The starting design is a 63-residue minibinder, modelled with its helix and first strand against a PUA domain-containing RNA-binding protein from Desulfurococcales. All structures and effects here come from comparing computed models, with nothing measured at the bench.

Target sequence: MPRRYVLSKRERKRLLEELEQRYGSIGVGKNDVVEIFEEKNKFKILVINGVPAFIFYEDKWIPHLKYLLRNPNLKIPIIIVDMGAVKPLLRGADLMAPGIREIIGVFGKGDVVVVAEEKYRKPFVIGIALVDSDDIVSGKIKRGRVVENIHRIGDIFWNIL

Starting binder sequence: MDETERIYYEDGDLAFLFYLEDGEFKYKRYFNEDVGEDNEEVKSDFEILKVFFQEVFEDLANR

Backbone model:
């Protein structure tokens, strides 16, 4: 059964400090209500003023796309992909190296990344890097899976609230 | 306000035109001659792409 509860002031402070260390300013003020919304073995989501803000995945809090779109200054590397990659990624496929057109920032294996398409630069996937960005930029990696697709526009997390 | 920005998207046998008319999100979908409109895969793909492009237009409208 899903449950939703407000974080204590101590837990709120610890979590917001962790998130700000990782992503820079996340736009949360003293009076904002910070909650956990979770269901065992299904999902765990940080909710800020009723908006899903972060998703807990394998020991990491990754941004929810709705929050990222309202808070574009989060410090996360961005992978720009060709328009042909949009449909497969929205279906839940992982990103393959040939789909990459540009990398903004630097990331290593295991880092959280944003995927945006080349025409409108619109973020539409949040994922976990499977390789180092330097290996893509150098041309060492030209094929295969490079980003694990965790969260995308229209998925279960997009529709959760 | 009869003309708006438009987005043409083509993916294999599917083609879509997304646009705003008088501030309202609208779309047309086109099929290659051999693809039926009632195909479940086509319907699923359309719903996913509709959500994505609606977000694109909402972003543009807020600029």
């Amino acid at each position: 059964m899903p449950r939703r509860y407000v974080l204590s002031k101590r837990e709120r402070k610890r979590l917001l400090e962790e998130l700000e260390q990782r992503y820079g300013s996340i736009g949360v003020g003293k009076n904002d209500v910070v909650e956990i919304f979770e269901e065992k073995n299904k999902f765990k989501i940080l909710v800020i003023n009723g908006v899903p803000a972060f998703i807990f995945y394998e020991d990491k809090w990754i941004p929810h796309l709705k929050y990222l779109l309202r808070n574009p200054n989060l410090k996360i590397p961005i992978i720009i992909v060709d328009m042909g990659a949009v449909k497969p990624l929205l279906r839940g496929a992982d990103l393959m190296a040939p789909g990459i057109r540009e990398i903004i920032g630097v990331f290593g294996k295991g880092d959280v990344v944003v995927v945006a398409e080349e025409k409108y630069r619109k973020p539409f996937v949040i994922g976990i890097a499977l390789v180092d960005s330097d290996d893509i930029v150098s041309g060492k990696i030209k094929r295969g899976r490079v980003v694990e697709n965790i969260h995308r526009i229209g998925d279960i997390f997009w529709n959760i609230l | 306000m009869d003309e708006t920005e438009r987005i043409y998207y083509e993916d294999g046998d599917l083609a879509f035109l997304f646009y705003l008319e008088d501030g309202e999100f609208k779309y047309k979908r086109y099929f290659n001659e051999d693809v039926g409109e009632d195909n479940e895969e086509v319907k699923s793909d359309f719903e996913i792409l509709k959500v994505f492009f609606q977000e694109v237009f909402e972003d543009l409208a807020n600029r």

The binder's helix makes most of the contacts. At one end, Glu41, Asp45, Ile48 and Leu49 face a helical stretch of the target that carries Lys87, Leu90 and Arg91. Further along, Phe52 sits among target Val86, Leu90, Glu117, Lys122 and Phe124, and Val56 meets the target loop holding Tyr120 and Lys122. From the first strand, Ile7 reaches target Tyr120 and Asp11 reaches target Lys87.

Each mutant is built on, and compared with, the best design so far, which I call the template.

## Mutant 1: I7T/Y30F

Binder Ile7 rests against target Tyr120, while Tyr30, on the binder's third strand, has no lasting contact with the target. The pair of substitutions is predicted to strengthen binding and is carried forward.

Thr7 hydrogen bonds to target Lys119 and Tyr120, and backbone hydrogen bonds appear between binder Glu3 and Arg6 and the same loop. A small polar side chain probably lets this edge of the binder settle against the loop, although its effect cannot be separated from that of Y30F.

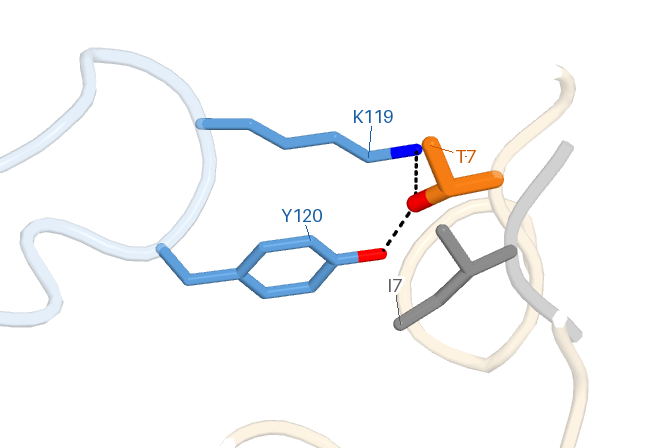
I7T beside target Lys119 and Tyr120, with the old side chain in gray, the new one in orange and target residues in blue. These views use one predicted model apiece and draw its polar contacts as dashes; the description keeps to bonds found in a majority of the models.

## Mutant 2: R6L/F52L

Binder Arg6 makes backbone hydrogen bonds with target Lys119 and Tyr120. Phe52 fills a pocket lined by target Val86, Leu90, Glu117, Lys122, Phe124 and Ile153. This mutant scores far below the template.

No reliable bound arrangement emerges, so there are no new contacts to read. Leucine may be too small to replace the aromatic ring, but either substitution could be responsible.

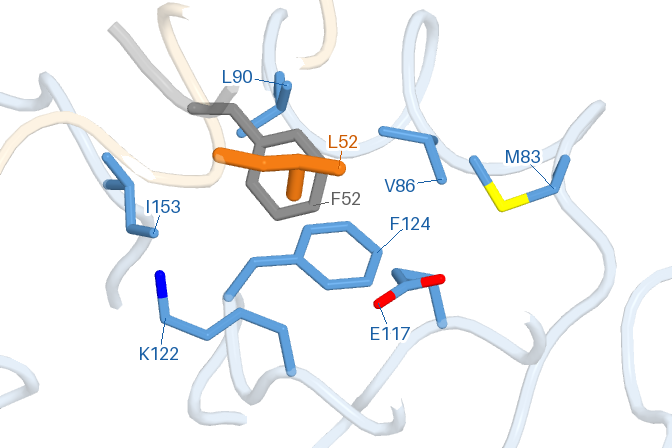
F52L with target Met83, Val86, Leu90, Glu117, Lys122, Phe124 and Ile153.

## Mutant 3: L49E/F52L

Binder Leu49 lies against target Lys87, one helical turn from Phe52 in its pocket. Replacing both is expected to hurt badly.

The binder's placement becomes uncertain. Glutamate could in principle pair with the lysine, but it gives up a nonpolar contact. F52L is common to this mutant and the last, which makes it the main suspect without proving the case.

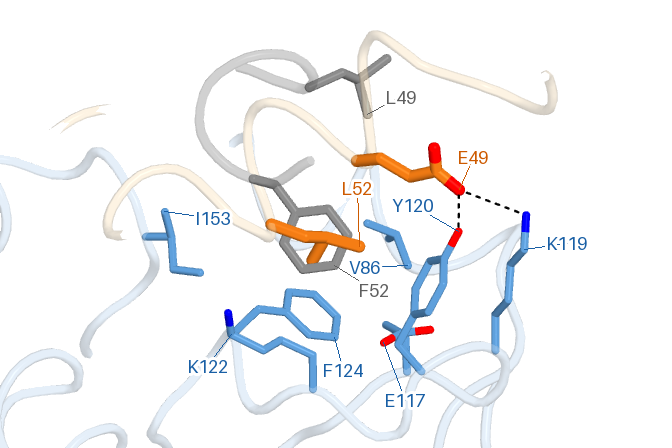
L49E/F52L with target Val86, Glu117, Lys119, Tyr120, Lys122, Phe124 and Ile153.

## Mutant 4: F31Y/S44E

Phe31, on the binder's third strand, has no regular partner on the target, and Ser44, on its helix, only grazes target Arg91. The mutant scores above the template and takes its place.

Glu44 forms a salt bridge with Arg91, and binder Glu41 gains a backbone hydrogen bond to the same residue. Tyr31 still makes no consistent contact. The added charge pair is the likelier explanation, though the two substitutions are only tested together.

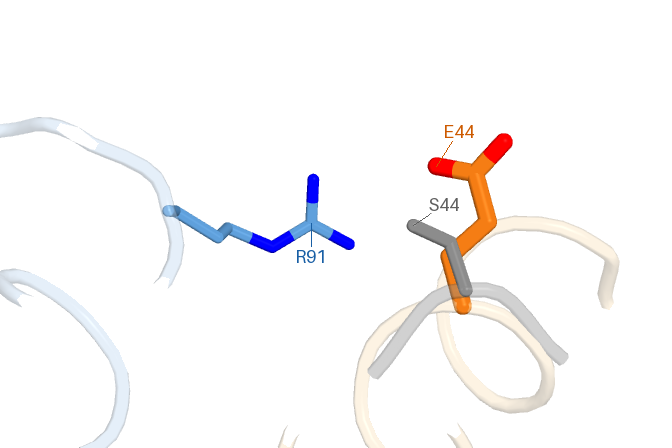
S44E next to target Arg91.

## Mutant 5: D45Y/F57Y

Binder Asp45 forms salt bridges with both target Lys87 and Arg91, and binder Phe57 touches target Tyr120. With tyrosine at both positions, predicted binding weakens sharply.

The model cannot place this binder with confidence. Trading a compact acid between two positive side chains for a bulky neutral ring is a plausible cause, and the extra hydroxyl at position 57 may contribute.

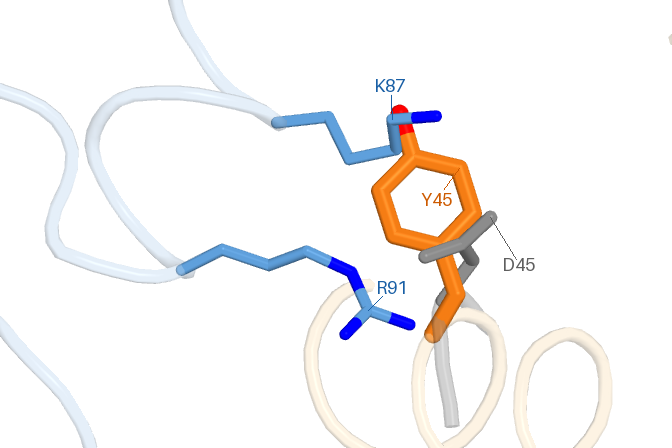
D45Y overlaid on the template's pose, with target Lys87 and Arg91.

## Mutant 6: N32G

Asn32 sits in a binder loop and makes no persistent contact with the target. Glycine here scores far below the template.

Gly32 does not engage the target either, yet contacts disappear elsewhere. Binder Glu3 and Thr4 lose their backbone hydrogen bonds to target Lys119 and Tyr120, and binder Tyr9 comes off target Met83. Glycine may loosen a loop that helps position the strands, an indirect effect that the contacts alone cannot establish.

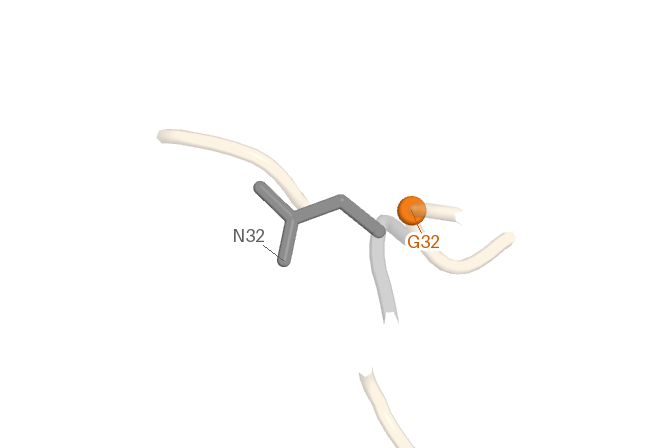
N32G, with no target residue near enough to draw.

## Mutant 7: L60I

Leu60, near the end of the binder's helix, leans on target Tyr120. Isoleucine leaves predicted binding about the same, and the template keeps leucine.

Ile60 touches the same tyrosine, suggesting that this contact accepts either shape of a medium-sized hydrophobic side chain.

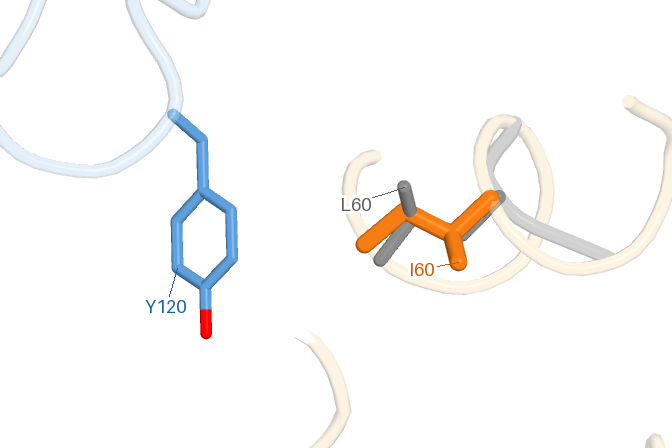
L60I beside target Tyr120.

## Mutant 8: D45W

Binder Asp45, the salt-bridge partner of target Lys87 and Arg91, now changes alone. Tryptophan is predicted to weaken binding greatly.

The ring lies against both residues but can pair with neither charge. Binder Leu14 picks up a contact with Lys87, while Tyr9 loses its contact with target Met83 and its hydrogen bond to the Lys87 backbone. The bond from binder Glu3 to target Lys119 also goes. Packing seems a poor substitute for negative charge here, and the bulk may displace the first strand.

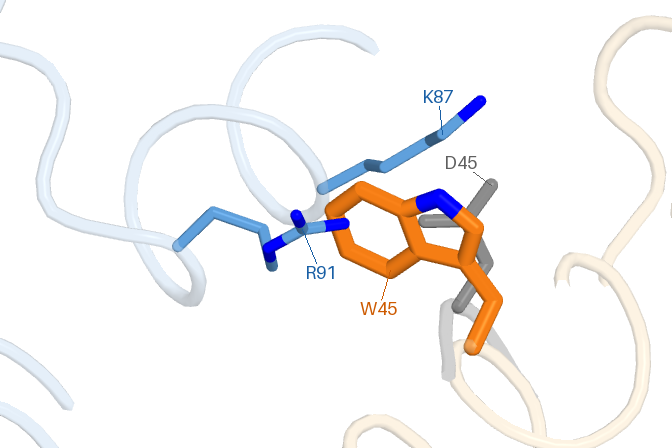
D45W with target Lys87 and Arg91.

## Mutant 9: L49Q/F52Y

In the template, Leu49 contacts target Lys87, and Phe52 occupies the pocket around target Val86, Leu90 and Phe124. These substitutions are expected to hurt a great deal.

No dependable complex is predicted. Tyrosine keeps the ring, but its hydroxyl may be hard to accommodate in a largely nonpolar pocket. Glutamine also adds polarity to the contact face, so the cause remains ambiguous.

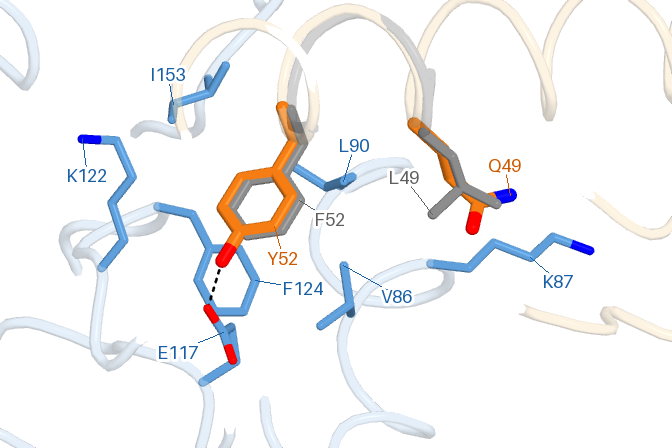
L49Q/F52Y with target Val86, Lys87, Leu90, Glu117, Lys122, Phe124 and Ile153.

## Mutant 10: R6L

Binder Arg6, with its backbone hydrogen bonds to target Lys119 and Tyr120, is replaced on its own. The result scores below the template.

Leu6 rests on Tyr120 in place of those bonds. Binder Glu3 and Thr4 lose their bonds to the loop, Thr7 trades its hydrogen bond to Tyr120 for a backbone one, and Tyr8 now reaches target Met83 and Lys87. The strand appears to shift into a less favorable fit. R6L may therefore explain part of the larger drop seen with R6L/F52L on an earlier template.

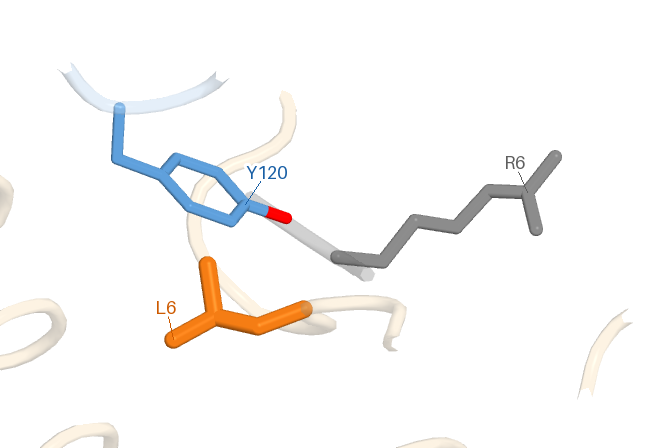
R6L next to target Tyr120.

## Mutant 11: D45E

This substitution lengthens binder Asp45, which bridges target Lys87 and Arg91, by one methylene group. It is expected to hurt.

Glu45 keeps the packing and salt bridge with Lys87 but no longer pairs with Arg91. Binder Glu41 and Glu44 lose their bonds to that arginine as well. Length evidently matters along with charge, perhaps because aspartate holds Arg91 where its neighbors can reach it.

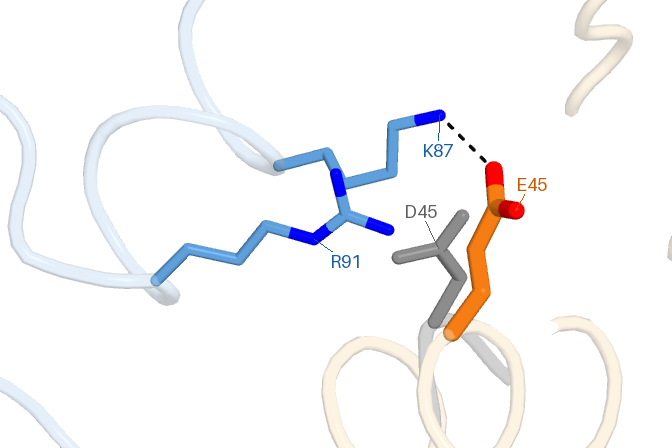
D45E with target Lys87 and Arg91.

## Mutant 12: R6M/F52Q

Binder Arg6 bonds to the target loop at Lys119 and Tyr120, and Phe52 sits in the pocket beside it. Predicted binding is much weaker with this pair replaced.

The bound position is too uncertain to interpret. Glutamine is probably a poor match for the pocket's nonpolar walls. Every mutant lacking Phe52 has dropped steeply, although each carries a second substitution.

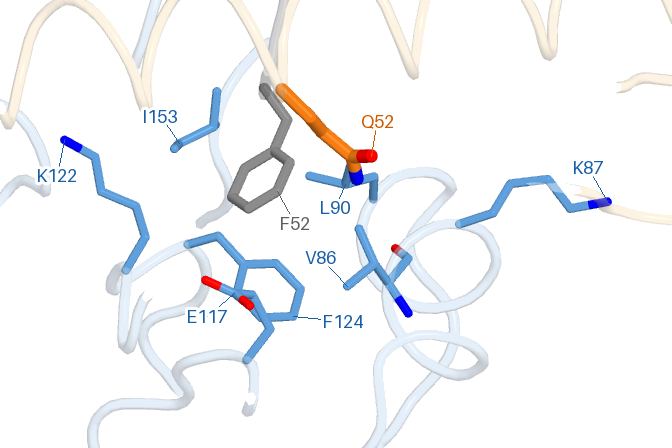
F52Q overlaid on the template's pose, with target Val86, Lys87, Leu90, Glu117, Lys122, Phe124 and Ile153.

## Mutant 13: L14A

Leu14, on the binder's second strand, has no stable contact with the target. Trimming it to alanine is expected to help, and the substitution joins the template.

Ala14 makes no regular contact either. The only difference is that binder Asp11 stops packing against target Lys87 while keeping its salt bridge, so the contacts do not explain the gain.

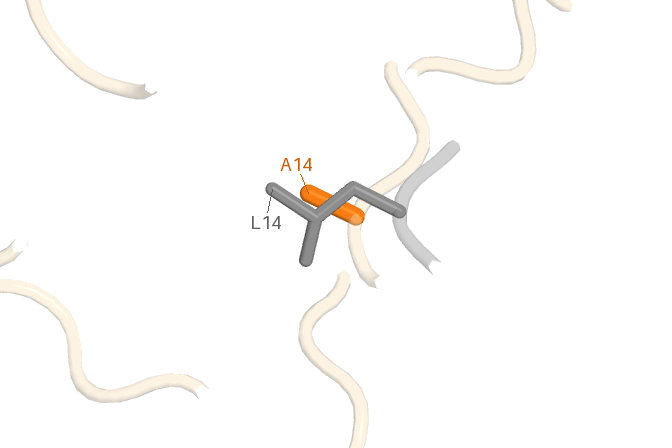
L14A, with no target residue close enough to show.

## Mutant 14: E44H

Binder Glu44 forms a salt bridge with target Arg91. The histidine mutant scores far below the template.

The prediction no longer settles on a trustworthy complex. Histidine is mostly neutral and cannot replace the charge pair. Earlier designs dock with serine here, so the ring may also fit poorly beside the arginine.

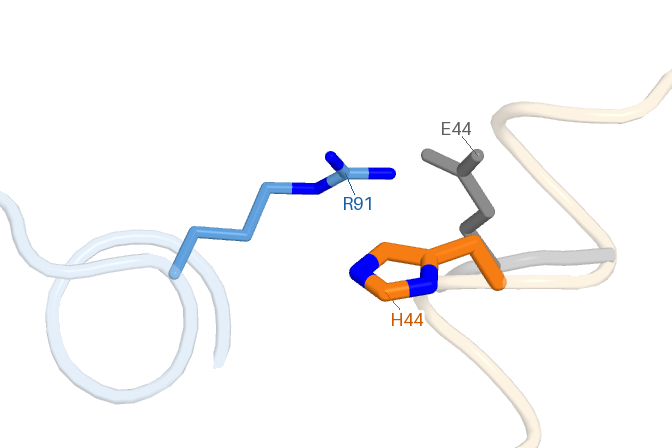
E44H overlaid on the template's pose, with target Arg91.

## Mutant 15: E44G/D45E

Binder Glu44 and Asp45 both pair with target Arg91, and Asp45 also pairs with Lys87. Changing them together is predicted to weaken binding severely.

There is no reliable structure to inspect. D45E alone already disrupts the Arg91 contacts, and the further drop may reflect glycine removing a nearby negative charge and destabilizing the helix.

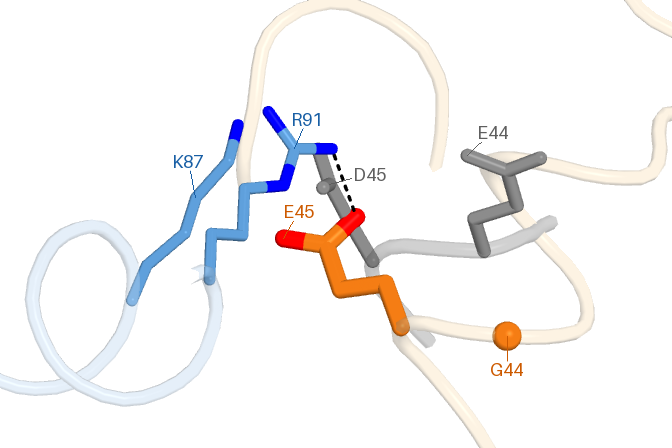
E44G/D45E with target Lys87 and Arg91.

## Mutant 16: D11E/E41D

Binder Asp11 has a salt bridge to target Lys87, and Glu41 has a backbone hydrogen bond with target Arg91. Exchanging the two acids gives a mutant that scores below the template.

Glu11 keeps the salt bridge and adds packing against Lys87, whereas Asp41 only brushes Arg91. The lost bond, or aspartate's lower helix propensity, could account for the result, but neither substitution is tested alone.

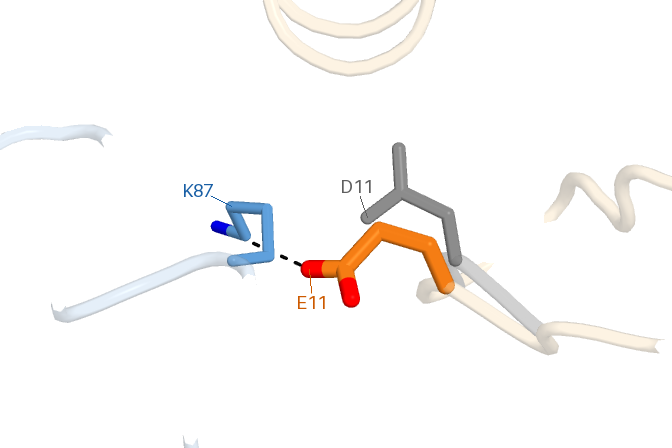
D11E beside target Lys87.

## The best design and what the target wants

The best design is mutant 13, which carries I7T/L14A/Y30F/F31Y/S44E. It scores far above the starting design, and its interface is predicted with confidence.

Final binder sequence: MDETERTYYEDGDAAFLFYLEDGEFKYKRFYNEDVGEDNEEVKEDFEILKVFFQEVFEDLANR

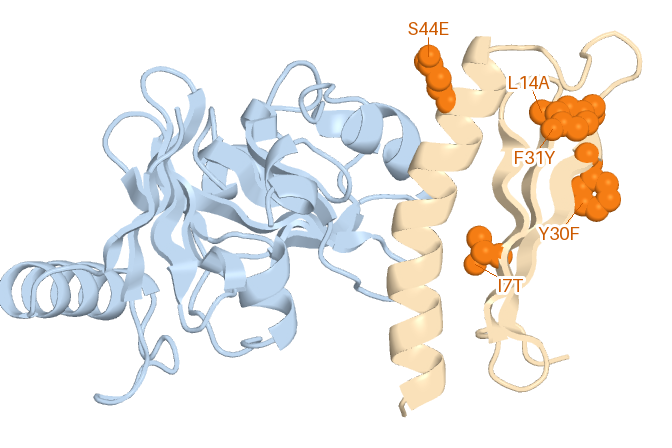
The final complex, with the target in pale blue, the binder in pale orange and side chains that differ from the start as orange spheres.

The predictions favor precisely placed acids around target Lys87 and Arg91. That means aspartate at binder position 45 to reach both, glutamate at 44 for Arg91, and Asp11 and Glu41 in support. Beside them, the models favor a hydrophobic helix face, with Phe52 in the pocket around target Val86, Leu90, Phe124 and Ile153, flanked by binder Ile48 and Leu49. Binder Val56, Phe57 and Leu60 cover target Tyr120, and isoleucine does about as well at 60.

At the target's Lys119 and Tyr120 loop, the preferred designs make hydrogen bonds through binder Glu3, Thr4, Arg6 and a small polar Thr7, while Tyr9 lies against target Met83 and Lys87.

The predictions argue against rings at binder positions 44 and 45, a longer acid at 45 and leucine at 6. They also discourage replacing Phe52 or making Leu49 polar, though that evidence comes only from double mutants. Residues away from the interface matter too, with alanine favored over leucine at 14 and glycine strongly disfavored at 32.